The target is an SH3 domain-containing protein from Actinomycetes.

Target sequence: MSARTIVRVAAASAMGAALVLGATPVTAQAAESSVTSAAACHSEAWGPYDGGYAFTVSGKKSPLRPAGPYSECGIYYVPANTEFSIDCRLYNDVGNLWYHGDVYVNGAYHTGWMFAGNLSLPYESNYAWC

Starting minibinder sequence: NEAERELKEALNALRILKKMLKKVEYAGDDPELARELRRLYDKKKRLIEEGGPFEDIMRVYNRASELYNKYPAERRRRQ

Predicted starting complex, target first:
């Protein structure tokens, strides 16, 4: 059951009281629910707080998103079974778990956000929050 | 026991310090910071290997974190 239901809670979007009080057209509660056109891609704070790592899942490429932990953000695709050096994790505005970190691919480091479903369970992680 | 928990925390912090150092080295735009972070990494590693006091080991990490936080976020993001 998604908290995005239209009516009552306009949950994350209602976080900004200003938005509810006549600011921008953030979707209403219900609709919100529907609402919630989530957020356009936007950044979130992060830092190197975790000593752990994970691997991208096997069998497919996994999207790394430098600009923010949202499905609207642009993608750099990472090969299967690539080590992802974890910085920290958070729940994004819609309640999904994302990790910030780095990969080394094609001779270069790429930094960004990856949805938890694209990663193995972490190794040597202290599960630090951003 | 407490000593085991302290060692695990110290080793995790050492891995975090290594990540900080690698991010600065790969950016390539502040070799003095990279050099200082490497010095602190080597010092923390030595203290852990010698069984030094946990307080001293974590103080090295805290200093490294302080220096890293002055590193501009814009440059960190470009890595």
């Amino acid at each position: 059951m998604s908290a995005r239901t239209i009516v009552r809670v306009a949950a994350a979007s209602a976080m900004g009281a200003a938005l509810v009080l006549g600011a921008t057209p953030v979707t209403a509660q219900a609709a919100e629910s529907s609402v919630t056109s989530a957020a356009a891609c936007h950044s979130e704070a992060w830092g190197p707080y975790d000593g752990g790592y994970a691997f991208t899942v096997s069998g497919k490429k996994s999207p790394l998103r430098p600009a923010g932990p949202y499905s609207e953000c642009g993608i750099y695709y990472v090969p299967a079974n690539t080590e992802f050096s974890i910085d920290c994790r958070l729940y994004n505005d819609v309640g999904n778990l994302w990790y910030h970190g780095d990969v080394y691919v094609n001779g270069a480091y790429h930094t960004g956000w990856m949805f938890a479903g694209n990663l193995s369970l972490p190794y040597e992680s202290n599960y630090a929050w951003c | 026991n407490e000593a085991e928990r302290e060692l695990k925390e110290a080793l995790n912090a050492l891995r975090i310090l290594k990540k900080m150092l690698k991010k600065v080295e790969y950016a390539g735009d502040d070799p003095e910071l990279a050099r200082e972070l490497r010095r602190l990494y080597d010092k923390k590693k030595r203290l852990i290997e010698e069984g030094g006091p946990f307080e001293d080991i974590m103080r090295v990490y805290n200093r490294a974190s302080e220096l890293y936080n002055k590193y501009p976020a814009e440059r960190r993001r470009r890595q």

All structures and outcomes here are computed predictions rather than measurements, so real binding may differ.

## Trial 1: R15->L

R15, on the binder's first helix, lies against target G51 and E124, hydrogen bonding to the G51 backbone and forming a salt bridge with E124. With R15->L, predicted binding is weaker. The variant cannot be placed reliably on the target; a greasy side chain may be a poor neighbour for exposed backbone and a carboxylate. The starting design remains the parent, the best design so far.

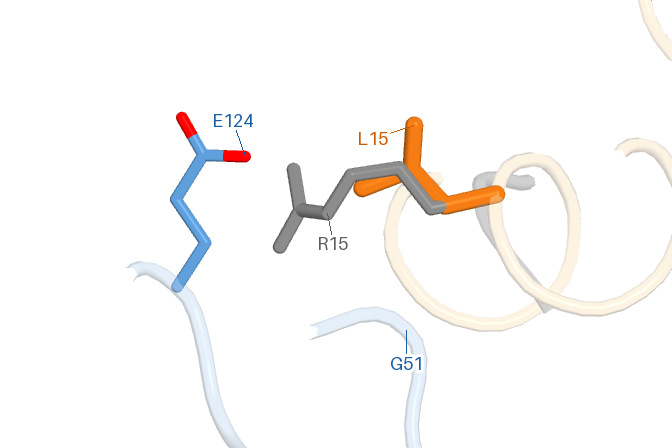
R15->L beside target G51 and E124, with the old side chain in gray, the new one in orange and target residues in blue. Here and below, any dashes link polar atoms that lie close in one sampled model; some don't hold up in repeat predictions, and the text doesn't count them.

## Trial 2: R15->E, I16->V, R76->M

This trial reverses the charge of R15, shortens I16, which rests on target Y49 and D50, and replaces R76, which meets target W46 from the third helix. The combination is predicted to be harmless but offers no gain, so the parent stays.

E15 touches only target G51, while V16 and M76 keep their predecessors' partners. The salt bridge to target E124 thus appears dispensable, unless the other substitutions compensate.

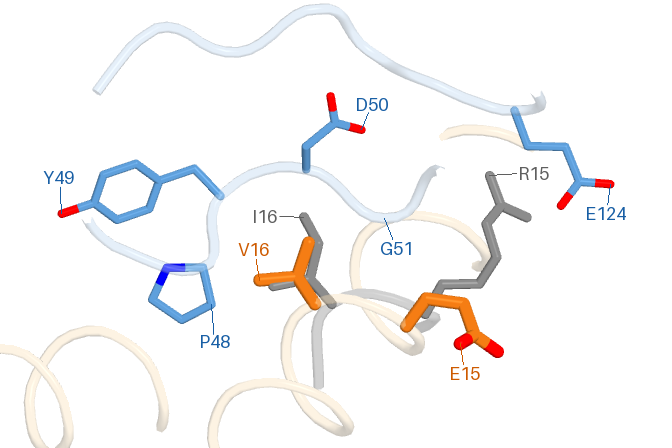
I16->V and R15->E near target Y49, D50, G51 and E124.

## Trial 3: I16->M

Here only I16 changes, placing a longer, flexible side chain opposite target loop residues Y49 and D50. The predicted effect is strongly negative, and the parent is kept. No dependable bound arrangement emerges. Methionine is also hydrophobic, so shape is the likely issue: isoleucine branches close to the backbone and offers the loop a compact surface.

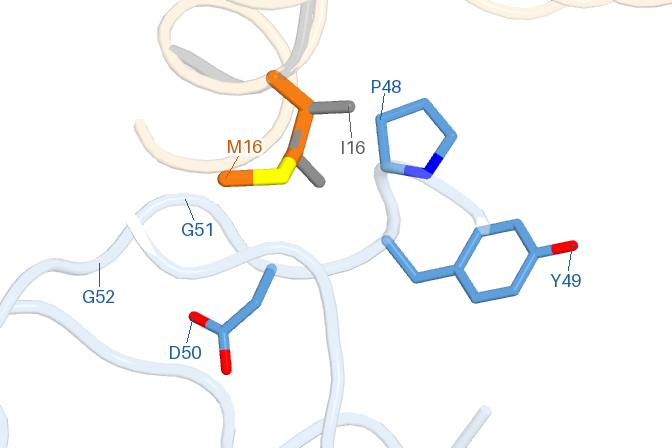
I16->M beside the target loop from P48 to G52.

## Trial 4: Q79->S

Q79, the binder's last residue, hydrogen bonds through its backbone to target T111. Shortening it to serine leaves predicted binding about the same, and the parent stands. S79 only grazes T111, which suggests that this bond at the chain's end contributes little.

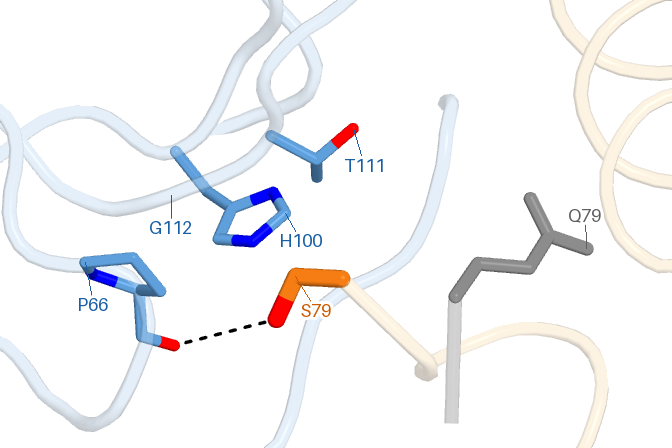
Q79->S with target P66, H100, T111 and G112.

## Trial 5: N12->Y, I16->W, K23->H

Three first-helix residues become aromatic. N12 hydrogen bonds to target N126 and the E124 backbone, I16 covers target Y49 and D50, and K23 lies on target W46 while forming salt bridges with D87 and D102. This variant is expected to be a weaker binder and is dropped.

Its contacts are uncertain. Tryptophan may crowd the loop, and a short, mostly neutral histidine may serve the aspartates poorly, but the causes cannot be separated.

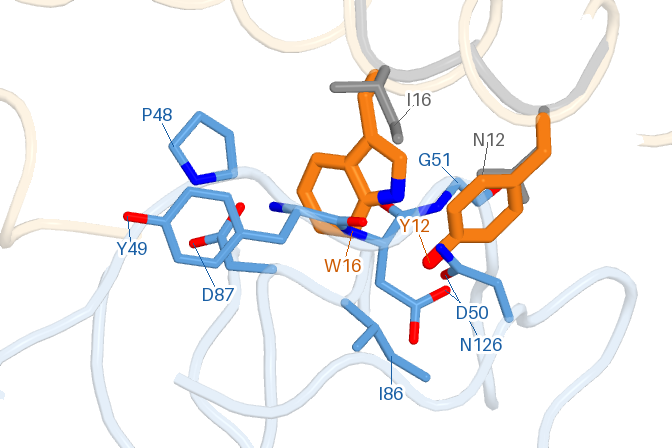
I16->W and N12->Y near target P48, Y49, D50 and N126.

## Trial 6: I16->F

Phenylalanine alone replaces the isoleucine over target Y49 and D50. The result is a predicted loss, so I16 stays. There is no trustworthy complex to inspect, but, as with methionine, a larger hydrophobic group seems to fit this loop less well than a compact one.

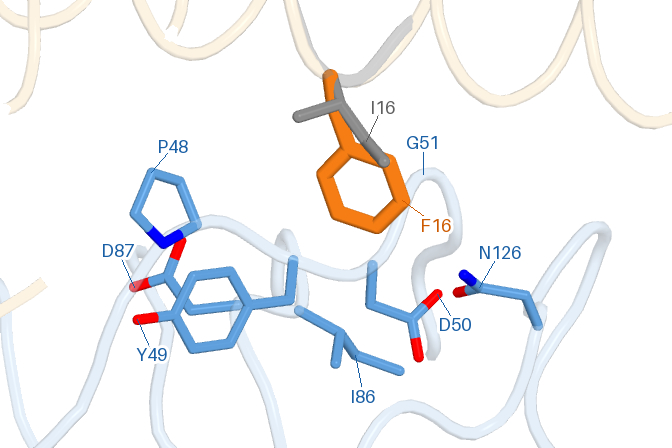
I16->F facing target P48, Y49, D50 and G51.

## Trial 7: Q79->L

The terminal glutamine, whose backbone bonds to target T111, now becomes hydrophobic. The predicted effect is neutral, and the parent is unchanged. L79 makes only glancing contact with T111, while the binder shifts to bring I16 against target G51 and Y26 against target Y104. Position 79 again seems to matter little, and the added contacts bring no net benefit.

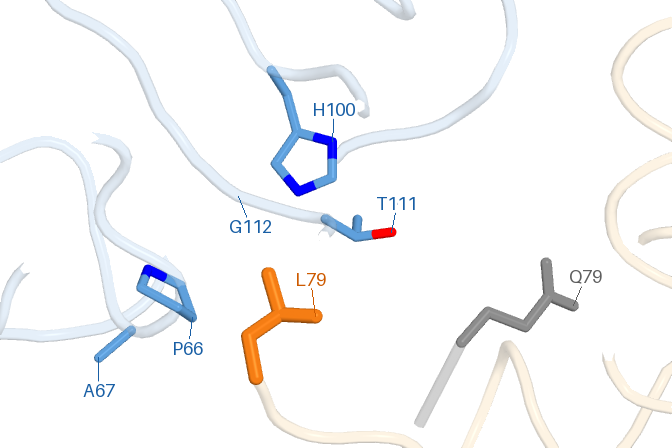
Q79->L near target P66, A67, H100 and T111.

## Trial 8: N12->H, I16->T

Histidine replaces the asparagine that bonds to target E124 and N126, and threonine replaces the isoleucine on target Y49 and D50. The pair is predicted to be harmful and is not carried forward.

How it would sit on the target is unresolved. Threonine has roughly valine's shape but carries a hydroxyl, which may be costly to bury, and histidine could also disturb the hydrogen bonds at position 12.

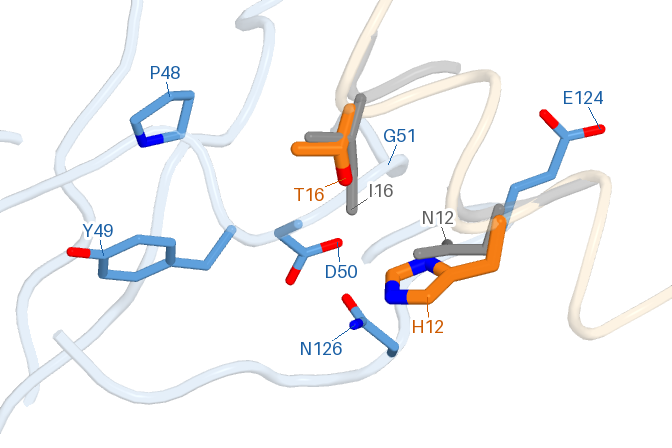
N12->H and I16->T with target Y49, D50, E124 and N126.

## Trial 9: K23->R

K23 rests on target W46 and pairs with D87 and D102, two acidic residues in the target's strands. With arginine in its place, predicted binding is stronger, and this variant becomes the parent.

R23 keeps the same partners, and its broad, flat guanidinium group may bridge the two carboxylates better than lysine's amine. Nearby, binder K19 gains a salt bridge to target D87 while losing contact with G51 and G52. Binder N12 and I16 also settle against target G51 and P48, respectively.

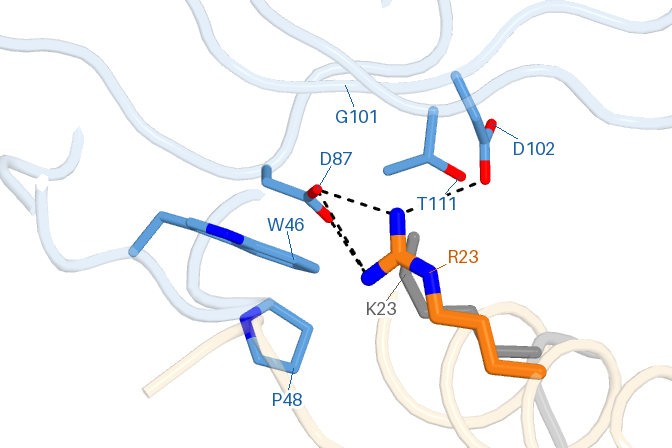
K23->R among target W46, D87 and D102.

## Trial 10: I16->H, R77->I, R78->A

In the new parent, I16 touches target P48, Y49 and D50. On the third helix, R77 touches target W46 and R78 has no lasting partner. Replacing all three gives a large predicted loss, and the parent is retained.

The variant has no well-defined placement. A polar ring at position 16 is a plausible cause given the earlier trials, though the two lost positive charges may matter too.

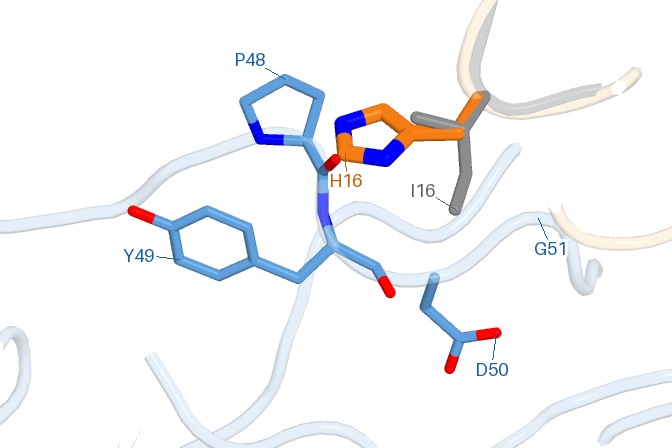
I16->H beside target P48, Y49, D50 and G51.

## Trial 11: I16->Y, R23->Y, R77->K

Tyrosines replace I16, on the target's P48 to D50 loop, and R23, which pairs with target D87 and D102. R77, against target W46, becomes lysine. Predicted binding is much weaker, so none of these is kept.

No new contacts can be assigned with confidence. Added bulk at 16 and lost charge at 23 are likelier causes than the conservative substitution at 77.

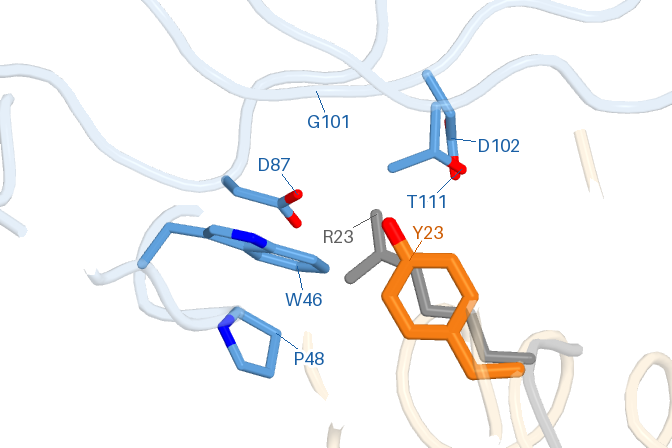
R23->Y near target W46, D87 and D102.

## Trial 12: K19->R, Y68->I

K19, on the first helix, hydrogen bonds to target S85 and the backbones of D50 and I86, and forms a salt bridge with D87. Y68 leans on target P48 from the third helix. Changing both is predicted to be very harmful, and the parent stays.

The bound geometry is uncertain. Arginine preserves the charge but may not fit where lysine's small amine sits among several oxygens. Removing the aromatic ring from the proline could contribute as well.

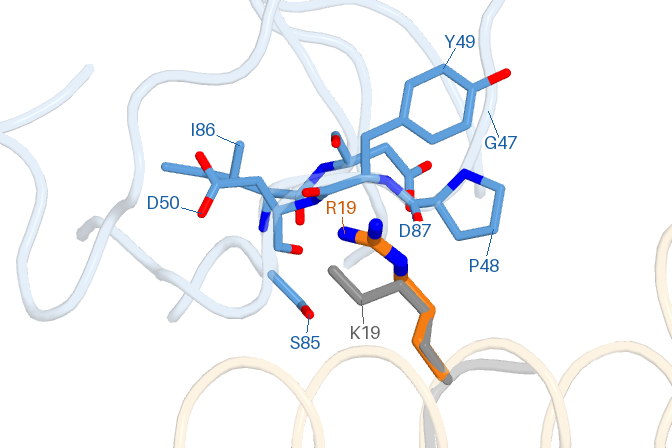
K19->R with target D50, S85, I86 and D87.

## Trial 13: N12->L, R23->K, N69->E

N12, which hydrogen bonds to target G51, E124 and N126, becomes leucine. R23, on target W46, D87 and D102, reverts to lysine, and N69, a third-helix residue without a steady contact, becomes glutamate. Predicted binding is essentially unchanged, and the parent is kept.

In a shifted complex, L12 lies on target N126, K23 holds arginine's partners and E69 brushes target Y49. Binder K19 loses its salt bridge and returns toward target G51 and G52. Since arginine alone is favored over lysine, the other substitutions may offset the reversal.

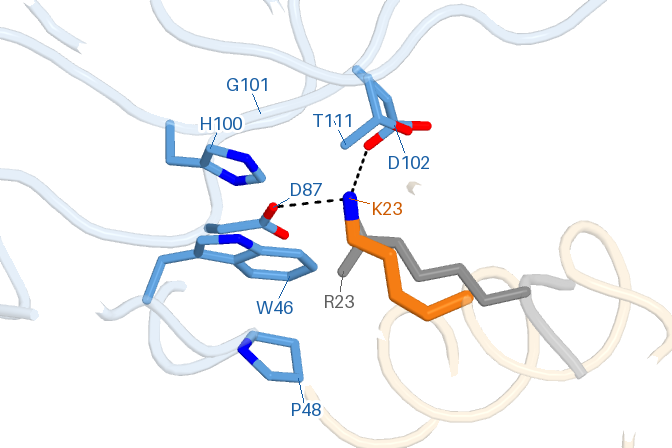
R23->K opposite target W46, D87 and D102.

## Trial 14: R15->T, K19->L

Two positive charges leave the first helix: R15, which lies on target G51 and E124, and K19, which bonds to target D50, S85, I86 and D87. The variant is expected to be a far weaker binder and is set aside.

It finds no convincing position on the target. Leucine's side chain can make none of lysine's polar bonds, making position 19 the main suspect, although threonine is also a poor helix former.

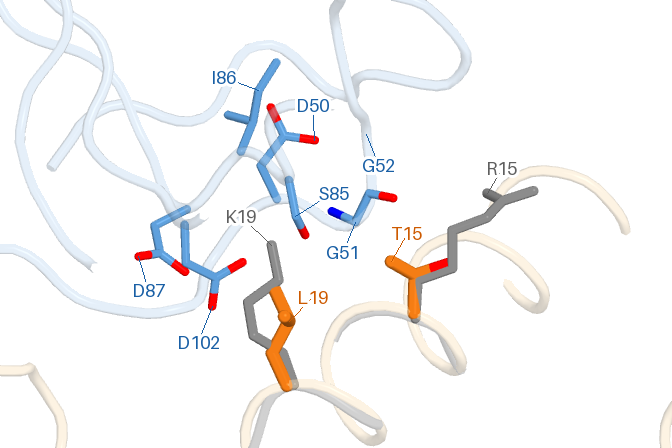
K19->L and R15->T near target D50, G51, S85, I86 and D87.

## Trial 15: N12->E, Y26->R

N12 bonds to target G51, E124 and N126, while Y26, farther along the first helix, rests on target Y109. Giving both a charge has a strongly negative predicted effect, leaving the parent in place.

The new contacts are too uncertain to read. Glutamate may be repelled by target D50 and E124, or the lost aromatic pairing may be responsible.

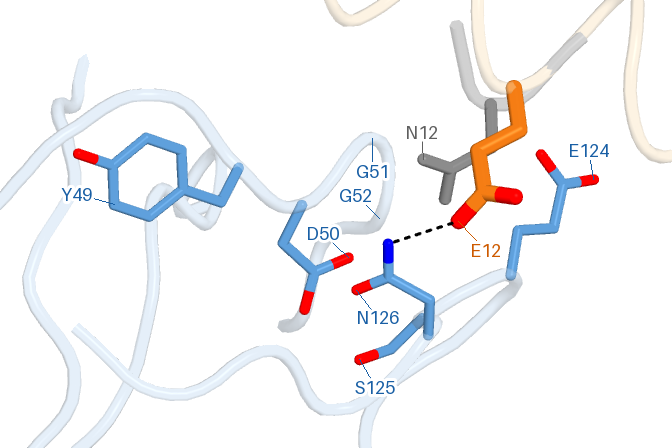
N12->E beside target D50, G51, E124 and N126.

## Trial 16: R15->G, P72->A

R15 gives up the side chain that meets target G51 and E124, and P72, a third-helix residue with no stable target contact, becomes alanine. Together they bring a predicted gain and define the new parent.

G15 scarcely reaches target G51, and the binder shifts. N12 gains a hydrogen bond to target D50, K19 trades its bond to the D50 backbone for packing against target D87, and R77 leaves target W46. Glycine may give the loop room, and removing proline may steady the helix, but neither substitution is tested alone.

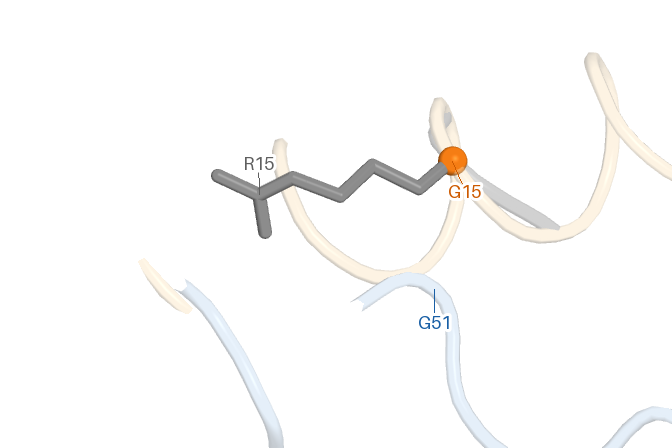
R15->G next to target G51.

## Trial 17: K44->A

K44 sits on the binder's second helix and has no persistent contact with the target. Alanine here is predicted to be helpful and passes into the parent. A44 has no steady partner either, so the contacts do not explain the gain.

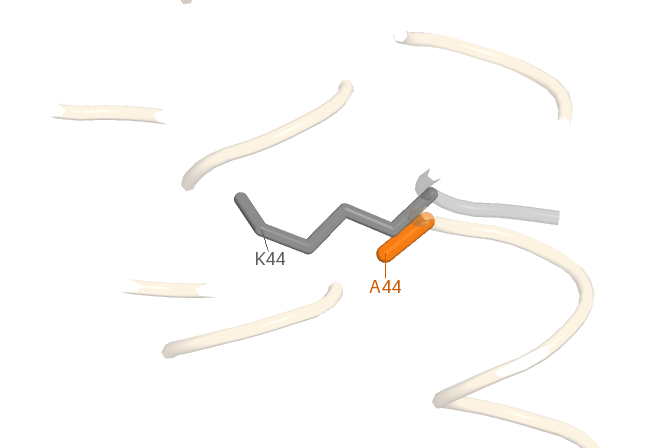
K44->A, with no target residue close enough to be drawn.

## Trial 18: K22->R, G28->N, A44->M

K22, on the first helix, only skims target Y109. Neither G28, in a binder loop, nor A44 has a regular target partner. The predicted effect of the three substitutions is positive, and all are carried forward.

R22 forms a salt bridge with target D102 and lies against Y109, while N28 and M44 make no steady contact. As the binder shifts, K19 regains its bond to the target D50 backbone and stops packing against D87. Arginine's ability to engage both a carboxylate and a ring is a plausible explanation, though its share is not isolated.

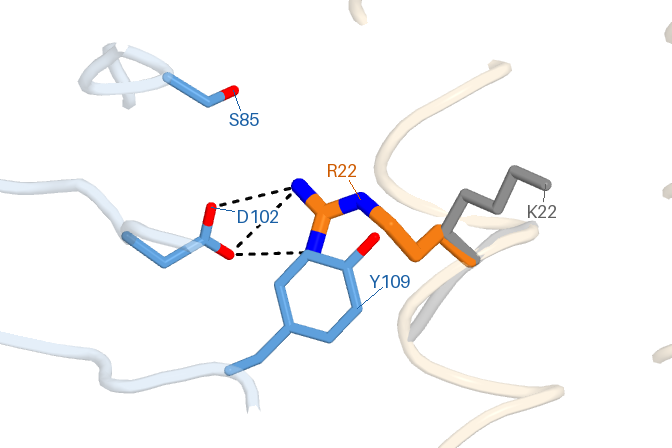
K22->R with target S85, D102 and Y109.

## What the target wants

The trial 18 variant is the best overall and is expected to be a much stronger binder than the start, with a confidently modelled interface. It carries R15->G, K22->R, K23->R, G28->N, K44->M and P72->A.

Final sequence: NEAERELKEALNALGILKKMLRRVEYANDDPELARELRRLYDKMKRLIEEGGPFEDIMRVYNRASELYNKYAAERRRRQ

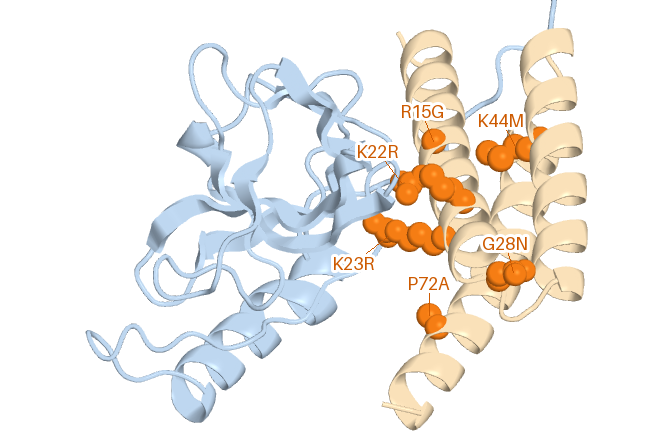
The whole final complex, with the target in pale blue, the binder in pale orange and side chains that differ from the start as orange spheres.

The predictions favor a first helix that presents positive charge to target D87 and D102. Arginine is preferred at binder position 23 and appears useful at 22, while lysine at 19 reaches both D87 and the target backbone. Position 16 calls for a compact, branched hydrophobic residue on target P48, Y49 and D50: isoleucine, or perhaps valine. Binder M20 and Y68 also cover target P48, and binder Y26 meets target Y109, though none is tested alone.

Asparagine at binder position 12 links two target loops by hydrogen bonds, although leucine is tolerated in one combination. Position 15 needs no salt bridge and can be glycine, and position 79 seems indifferent. The predictions argue most directly against methionine or phenylalanine at 16 and leucine at 15. Combined substitutions also caution against other rings or polar groups at 16, replacing K19, removing the charge at 23 and placing an acid at 12.